# Two Helices on an Acidic, Greasy Face: Designing a Minibinder for a HEAT Repeat Protein

Let's start with the two sequences, because every residue number in this talk refers to them.

The target, a HEAT repeat domain-containing protein from Micromonospora (possibly one domain of it): MRRHDPQAKEDGFHLLLPHAADHIDELIAEFAHERHDHGLRCWLLELIGEARSPQALPVLTEQLHSGDESLRSGAAKGLEQLDIKQARQELWKARASGLID

The starting binder, a minibinder of 72 residues: QEEESKEELEKELIEFAKEVEEVKKSDDPDISSIDFEMLLAILKMLDSGNPDRKELERIKRRFREKIKKAKQ

Predicted starting complex, target first:
Amino acid sequence: MRRHDPQAKEDGFHLLLPHAADHIDELIAEFAHERHDHGLRCWLLELIGEARSPQALPVLTEQLHSGDESLRSGAAKGLEQLDIKQARQELWKARASGLID
Amino acid sequence: QEEESKEELEKELIEFAKEVEEVKKSDDPDISSIDFEMLLAILKMLDSGNPDRKELERIKRRFREKIKKAKQ
């Protein structure tokens, strides 16, 4: 409860969210460039998924193969949100190969 | 201590981000190219939990310069 200002983090995410689709290339590039801040990588991938842009299919598919479970989970969520045949196929393949639940 | 300072900076970050977002929504096509990089930088500081007063002032200065240039 002492998360005295969880609102600030949520507010920042929501301020970016309406612009994510228009700047999907920049988000993908930033995700690829950021190698040290695991939390930021997870947050960027979530924004990429929430953009619901078909342009995100390659990066989301790639992160299904990440050695990091949090990134795999975020990628799976993003592919579910995209909700197109190709995304569902990638989810099925990843589950069949044991990469995700 | 540090959480209180971070909290004030986070509030300033959010207020600034709202200003950037409002300008980005402008009906004026000459300023519709507001640098998404600024909003992303603000998000990074909010996510890290380590907001820095000097960095915030630097971002604000860059933002105002870009707006001024876009209006030329």

## The site on the target

Picture a surface built mostly from helices. Its greasy part includes A8, F13, L15, L16, L27, L40, W43 and L44. Around that lie acidic residues, among them D5, D11, D22, E26, E30, E34 and D37, with histidines H19 and H23 nearby and one lysine, K9. A binder here has to satisfy both grease and negative charge.

Two binder helices concern us, helix 1 and helix 2, and the loop between them. The structures and the shifts in binding alike are computed, by a model that judges predicted interfaces; nothing here is measured, and whether any of these designs really binds is unknown.

We change the binder, compare it with the working design, and keep the change only if predicted binding improves. The model cannot place the starting design on the target with any confidence, so at first we have no old contacts to read.

## Both helices, from H19 to D5

The first variant is E21→S, on helix 1. It trades a negatively charged side chain for a small polar one. In this model, the edit appears to leave the binder no better or worse at binding the target. The placement remains uncertain, so the contacts offer no explanation. E21 stays in the working design.

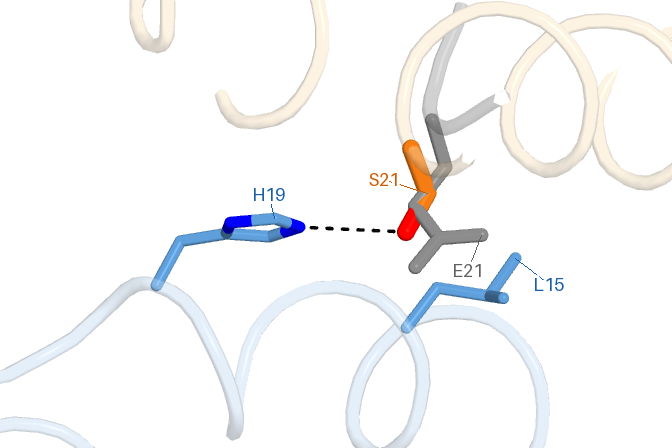
Close-up of E21→S, with the old side chain in gray, the new one in orange, and target residues L15 and H19 in blue. These views use one predicted model apiece and draw its polar contacts as dashes; some don't hold up in repeat predictions, and the text doesn't count them.

Next come four edits together: K18→H + F36→V + L40→M + S48→A. K18 is on helix 1; the other three are on helix 2. Two of them reshape greasy side chains, one swaps lysine for histidine, and one removes a hydroxyl. In this variant, predicted recognition of the target is poorer. No reliable contacts appear, and with four edits at once none can be singled out. The working design is unchanged.

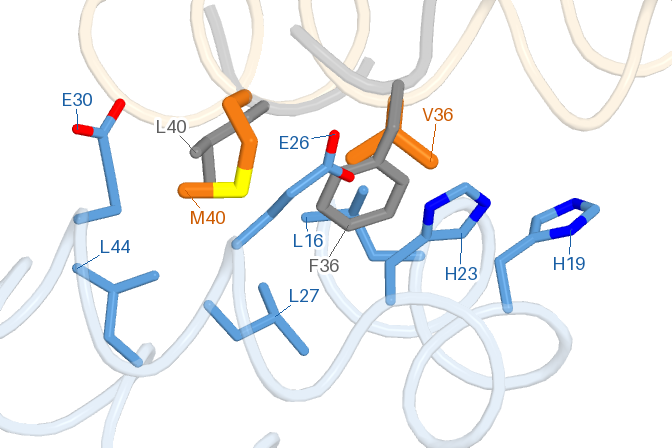
Close-up of F36→V and L40→M, with target residues L16, H19, H23, E26, L27, E30 and L44.

Now E10→F, on helix 1: a charged side chain becomes a large aromatic one. Predicted binding by this variant trails that of the working design. The pose is still too vague to say why, so we note the result and keep E10.

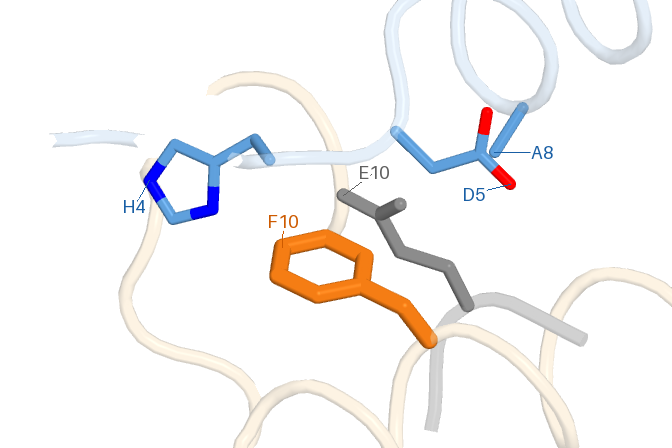
Close-up of E10→F, with target residues H4, D5 and A8.

Another group of four: E3→R + E7→Y on helix 1, and E37→I + L39→D on helix 2. Three acidic residues go, and one arrives where a leucine was. In this model, the combination appears to leave the binder worse at binding the target. Again there is no dependable pose, and the edits can't be separated. All four are dropped.

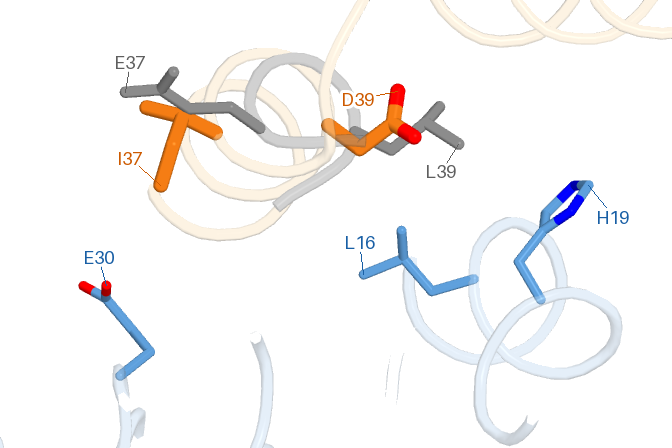
Close-up of L39→D and E37→I, with target residues L16, H19 and E30.

## The W43 end of helix 2

Here is a single edit, D47→V, near the end of helix 2. Aspartate is charged; valine is compact and greasy. In the D47→V variant, recognition of the target is predicted to be better. The new V47 now has readable contacts, nestling against the target's L40 and W43. The likely reason is that a greasy side chain suits those two neighbors better than a charged one. V47 joins the working design.

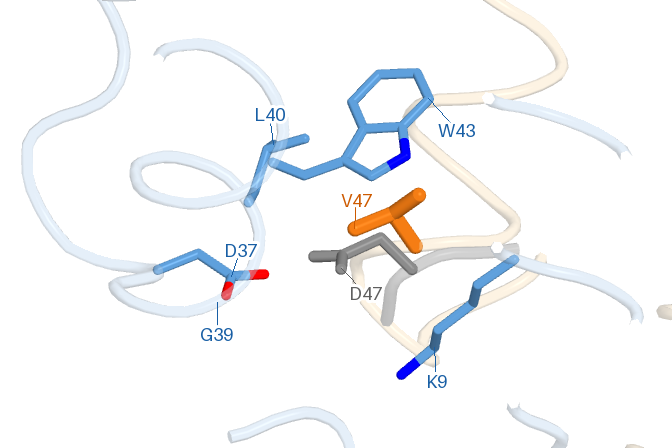
Close-up of D47→V, with target residues K9, D37, G39, L40 and W43.

With a pose to read, look at S33→K + L43→F + L46→V + S48→K, all on helix 2. Beforehand, S33 has no lasting contact with the target. L43 rests on the target's G12, L16 and W43, L46 on its A8, and S48 only grazes its D37.

Predicted binding by this variant surpasses that of the working design. K33 forms a salt bridge with the target's E26, and K48 forms one with E34 while also lying against D37 and L40. F43 keeps its neighbors and adds F13; V46 keeps A8 and adds K9. Elsewhere, the binder's E21 gains contact with H19, while its L40 loses L27. Lysines facing acidic residues plausibly help, but the gain belongs to the group. All four edits are carried forward.

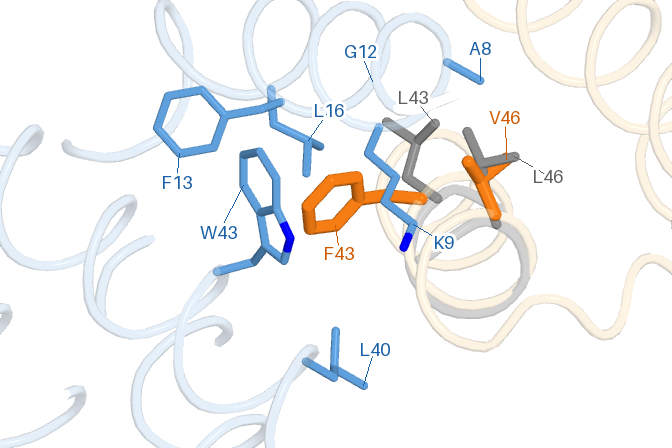
Close-up of L43→F and L46→V, with target residues A8, K9, G12, F13, L16, L40 and W43.

## Over L16, and the first helix beyond it

L40→R sits mid-helix 2. In the working design the binder's L40 presses against the target's L16. Arginine is long and positively charged, and there are acids close by, so make your guess. In this model, the edit appears to leave the binder far worse at binding the target. The confident placement disappears altogether. Presumably the charge is a poor replacement for grease against L16, whatever acids lie nearby. L40 stays.

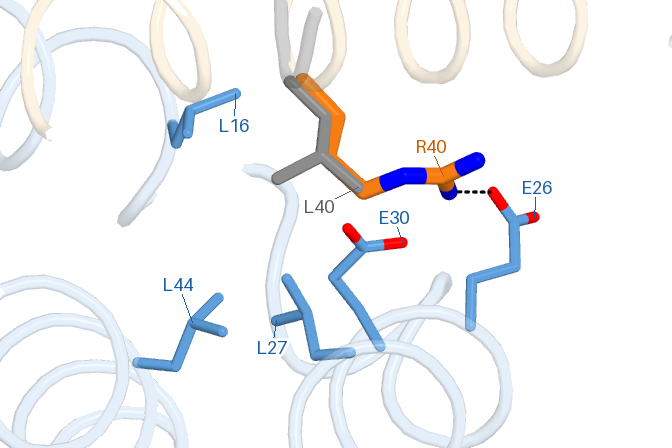
Close-up of L40→R, with target residues L16, E26, L27, E30 and L44.

Then L13→M, on helix 1, one greasy side chain for another, at a position with no steady contact with the target. In the L13→M variant, recognition of the target is predicted to be far better. Yet M13 makes no steady contact either, so the interface doesn't explain this large gain. We carry M13 forward with the question open.

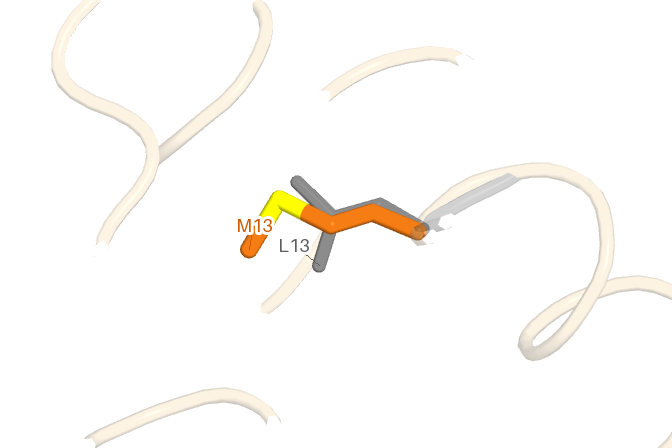
Close-up of L13→M, where no target residue is close enough to be drawn.

## From E34 to H23 along helix 2

The next variant is K11→F + E37→P + V47→T + K48→A. K11, on helix 1, has no steady contact. On helix 2, E37 sits uneasily near the target's E26, negative beside negative; V47 holds L40 and W43; and K48 has its salt bridge to E34 plus contact with D37 and L40.

Predicted binding by this variant falls far behind that of the working design. F11 finds the target's R3, but P37 only skims E26, T47 keeps L40 and loses W43, and A48 is left with a faint touch on D37. The binder's F43 gains the target's L40, while its L39 loses L16. Losing the salt bridge probably hurts, though the edits can't be untangled. None is kept.

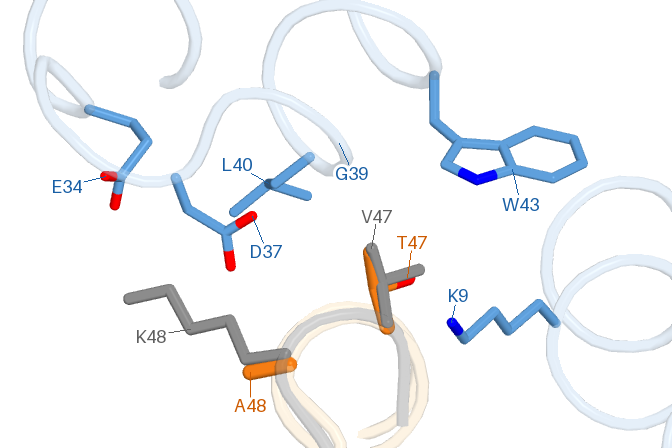
Close-up of V47→T and K48→A, with target residues K9, E34, D37, G39, L40 and W43.

Back to one edit, K33→L, at the other end of helix 2. In the current pose K33 makes only light contact with the target's H23 and E26. In this model, the edit appears to leave the binder no better or worse at binding the target. L33 settles against H23 and no longer touches E26, so one modest contact may simply be replacing another. K33 remains.

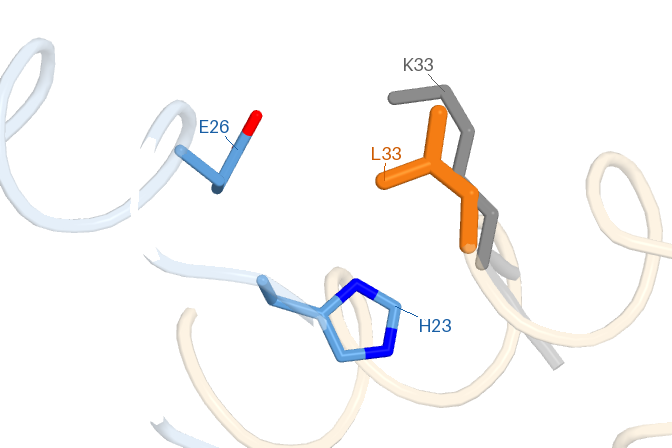
Close-up of K33→L, with target residues H23 and E26.

## Behind helix 1, and the L16 contact

V23→L lies near the end of helix 1, with no steady contact to the target. The edit adds only a little greasy bulk. In this variant, predicted recognition of the target is poorer. L23 touches nothing either. Elsewhere, the binder's E21 lets go of H19, and E37 moves out of its strained closeness to E26. Those shifts don't clearly account for the result. V23 is retained.

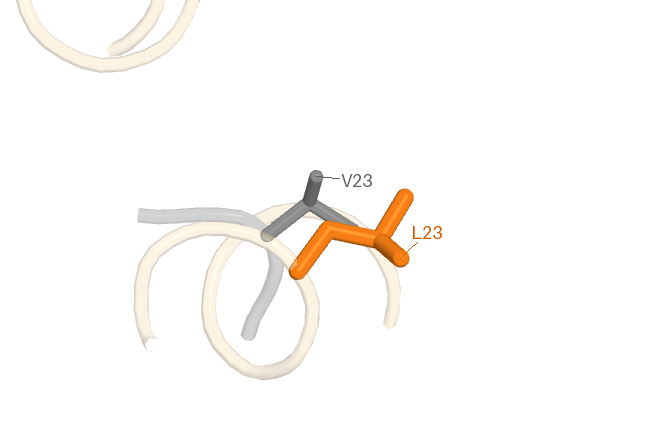
Close-up of V23→L, where no target residue is close enough to be drawn.

Four edits follow: E10→R + K11→R on helix 1, K33→G + L39→A on helix 2. E10 brushes the target's A8, K11 has no steady contact, K33 lightly meets H23 and E26, and L39 is set against L16.

Predicted binding by this variant is far below that of the working design. R10 shifts to a light touch on D5, R11 still has no contact, G33 keeps only a trace of H23, and A39 merely grazes L15 and L16. The binder's L40 gains L27 and W43, and F43 gains D11, but I14 loses D11, K18 loses L15, and E21 loses its hydrogen bond to H19. Alanine's smaller side chain may leave L16 poorly covered, though the edits came together. The working design stands.

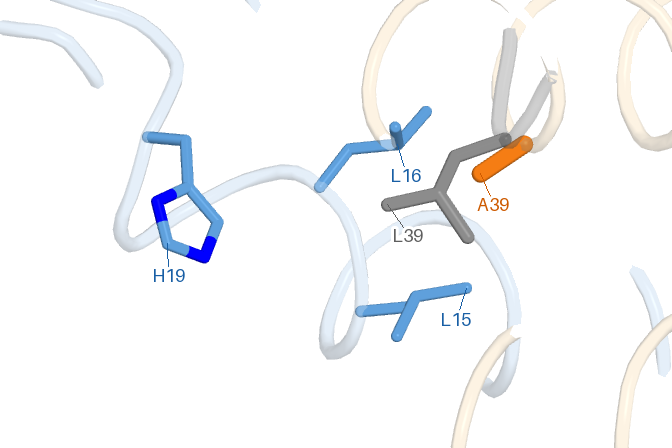
Close-up of L39→A, with target residues L15, L16 and H19.

## Around A8 and L15

V46→N is on helix 2, where V46 covers the target's A8 and K9. In this model, the edit appears to leave the binder far worse at binding the target. N46 only skims the same two residues, although the binder's F43 picks up contact with the target's L40. A polar amide is probably a weaker partner for A8 than greasy valine. V46 stays.

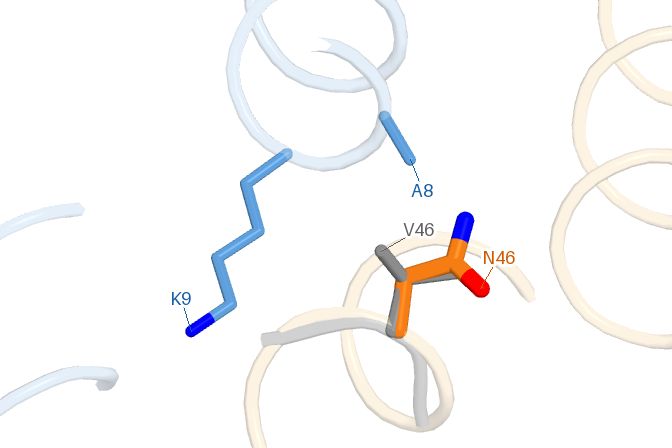
Close-up of V46→N, with target residues A8 and K9.

On helix 1, I14→K changes a residue that leans on the target's A8 and D11. Lysine could, in principle, like D11. In the I14→K variant, recognition of the target is predicted to be far poorer. K14 keeps A8, but no contact with D11 appears. The binder's K24 gains a hydrogen bond to H19, while K18 loses L15, E21 loses H19, and L39 loses L16. The likely cost is a charge where grease served better. I14 stays.

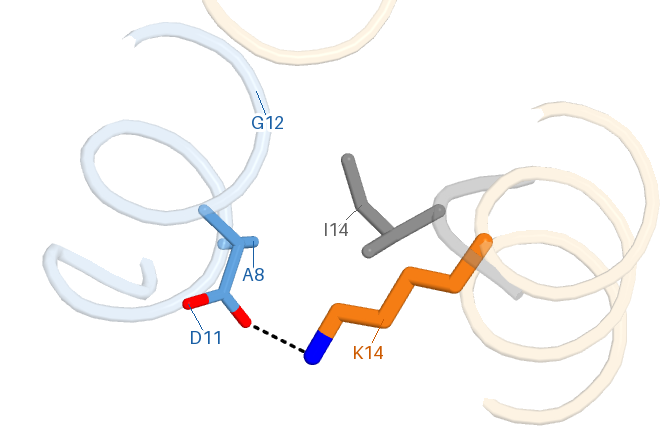
Close-up of I14→K, with target residues A8, D11 and G12.

A17→P is also on helix 1, where A17 barely reaches the target's L15. Predicted binding by this variant lags far behind that of the working design. P17 actually contacts L15 more fully, K24 gains a hydrogen bond to H19, and the binder's L40 gains L27. But I14 loses D11, K18 loses L15, and E21 loses H19. Proline fits poorly within a helix, which may be why the neighbors suffer. A17 stays.

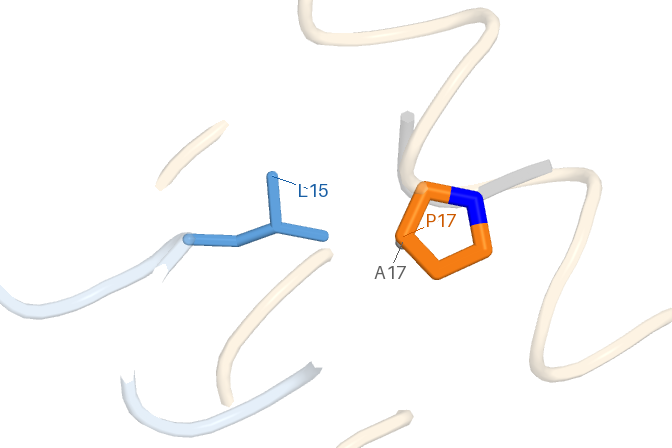
Close-up of A17→P, with target residue L15.

## H19, H23 and L16 together

Now E21→S + K24→I + I34→K + L39→V. E21, on helix 1, contacts the target's L15 and H19 and has a hydrogen bond to H19. K24, in the loop, and I34, on helix 2, have no steady contact. L39, on helix 2, rests on L16.

In this model, the combination appears to leave the binder better at binding the target. S21 keeps only light contact with L15 and H19, but I24 now covers H19, and V39 still holds L16. K34 remains without contact. Elsewhere, S32 gains a hydrogen bond to H23, E37 makes contact with E26, and the binder's L40 regains L27, while I14 loses D11. The new greasy contact at H19 may offset what E21 gave up, but the credit is shared. All four edits enter the working design.

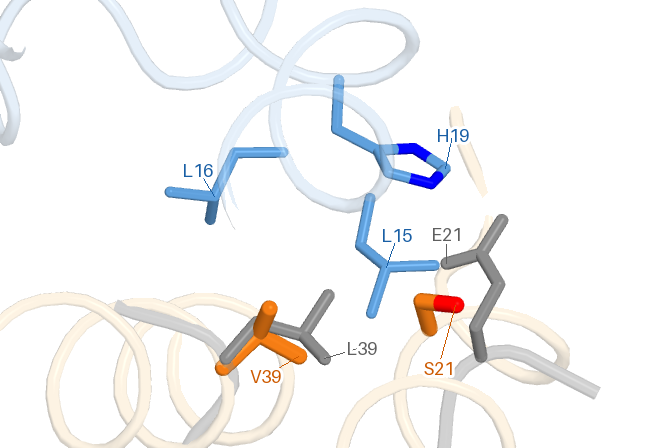
Close-up of E21→S and L39→V, with target residues L15, L16 and H19.

That last variant is the best overall, predicted to bind far better than the starting design, with a confidently modelled interface.

The final binder: QEEESKEELEKEMIEFAKEVSEVIKSDDPDISKKDFEMVLAIFKMVVKGNPDRKELERIKRRFREKIKKAKQ

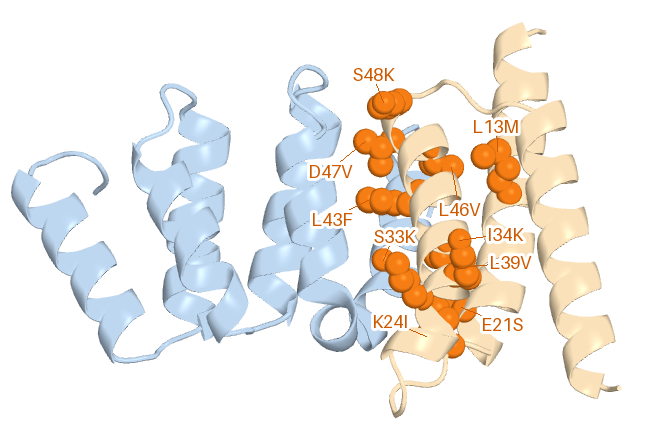
The whole final complex, with the target in pale blue, the binder in pale orange, and side chains that differ from the start shown as orange spheres.

## What this target wants from a binder

The predictions favor a greasy stripe along helix 2. Position 40 wants leucine over the target's L16, L27 and the greasy parts of E26 and E30; arginine there is predicted to be ruinous. Position 46 wants a small greasy residue against A8 and K9, not asparagine. Position 47 favors valine over aspartate beside L40 and W43. F36 and F43 supply aromatic bulk, and V39 covers L16, though no variant isolates those three.

Helix 1 contributes I14 on A8, where lysine is strongly disfavored, and K18 on L15. In the loop, I24 covers H19, with its benefit known only as part of a group.

Around the grease, put positive charge opposite acid: K48 with E34, K44 with E30, K33 with E26. Position 33 is forgiving, since leucine does about as well in the model. Negative charge needs care, as E7 near D5 and E37 near E26 still set like against like; even so, the variants that replaced them, always in groups, fared worse.

Finally, avoid proline at position 17, and don't ignore residues away from the interface. M13 and V23 touch nothing on the target, yet the model favors both over the alternatives tried, for reasons the contacts don't reveal.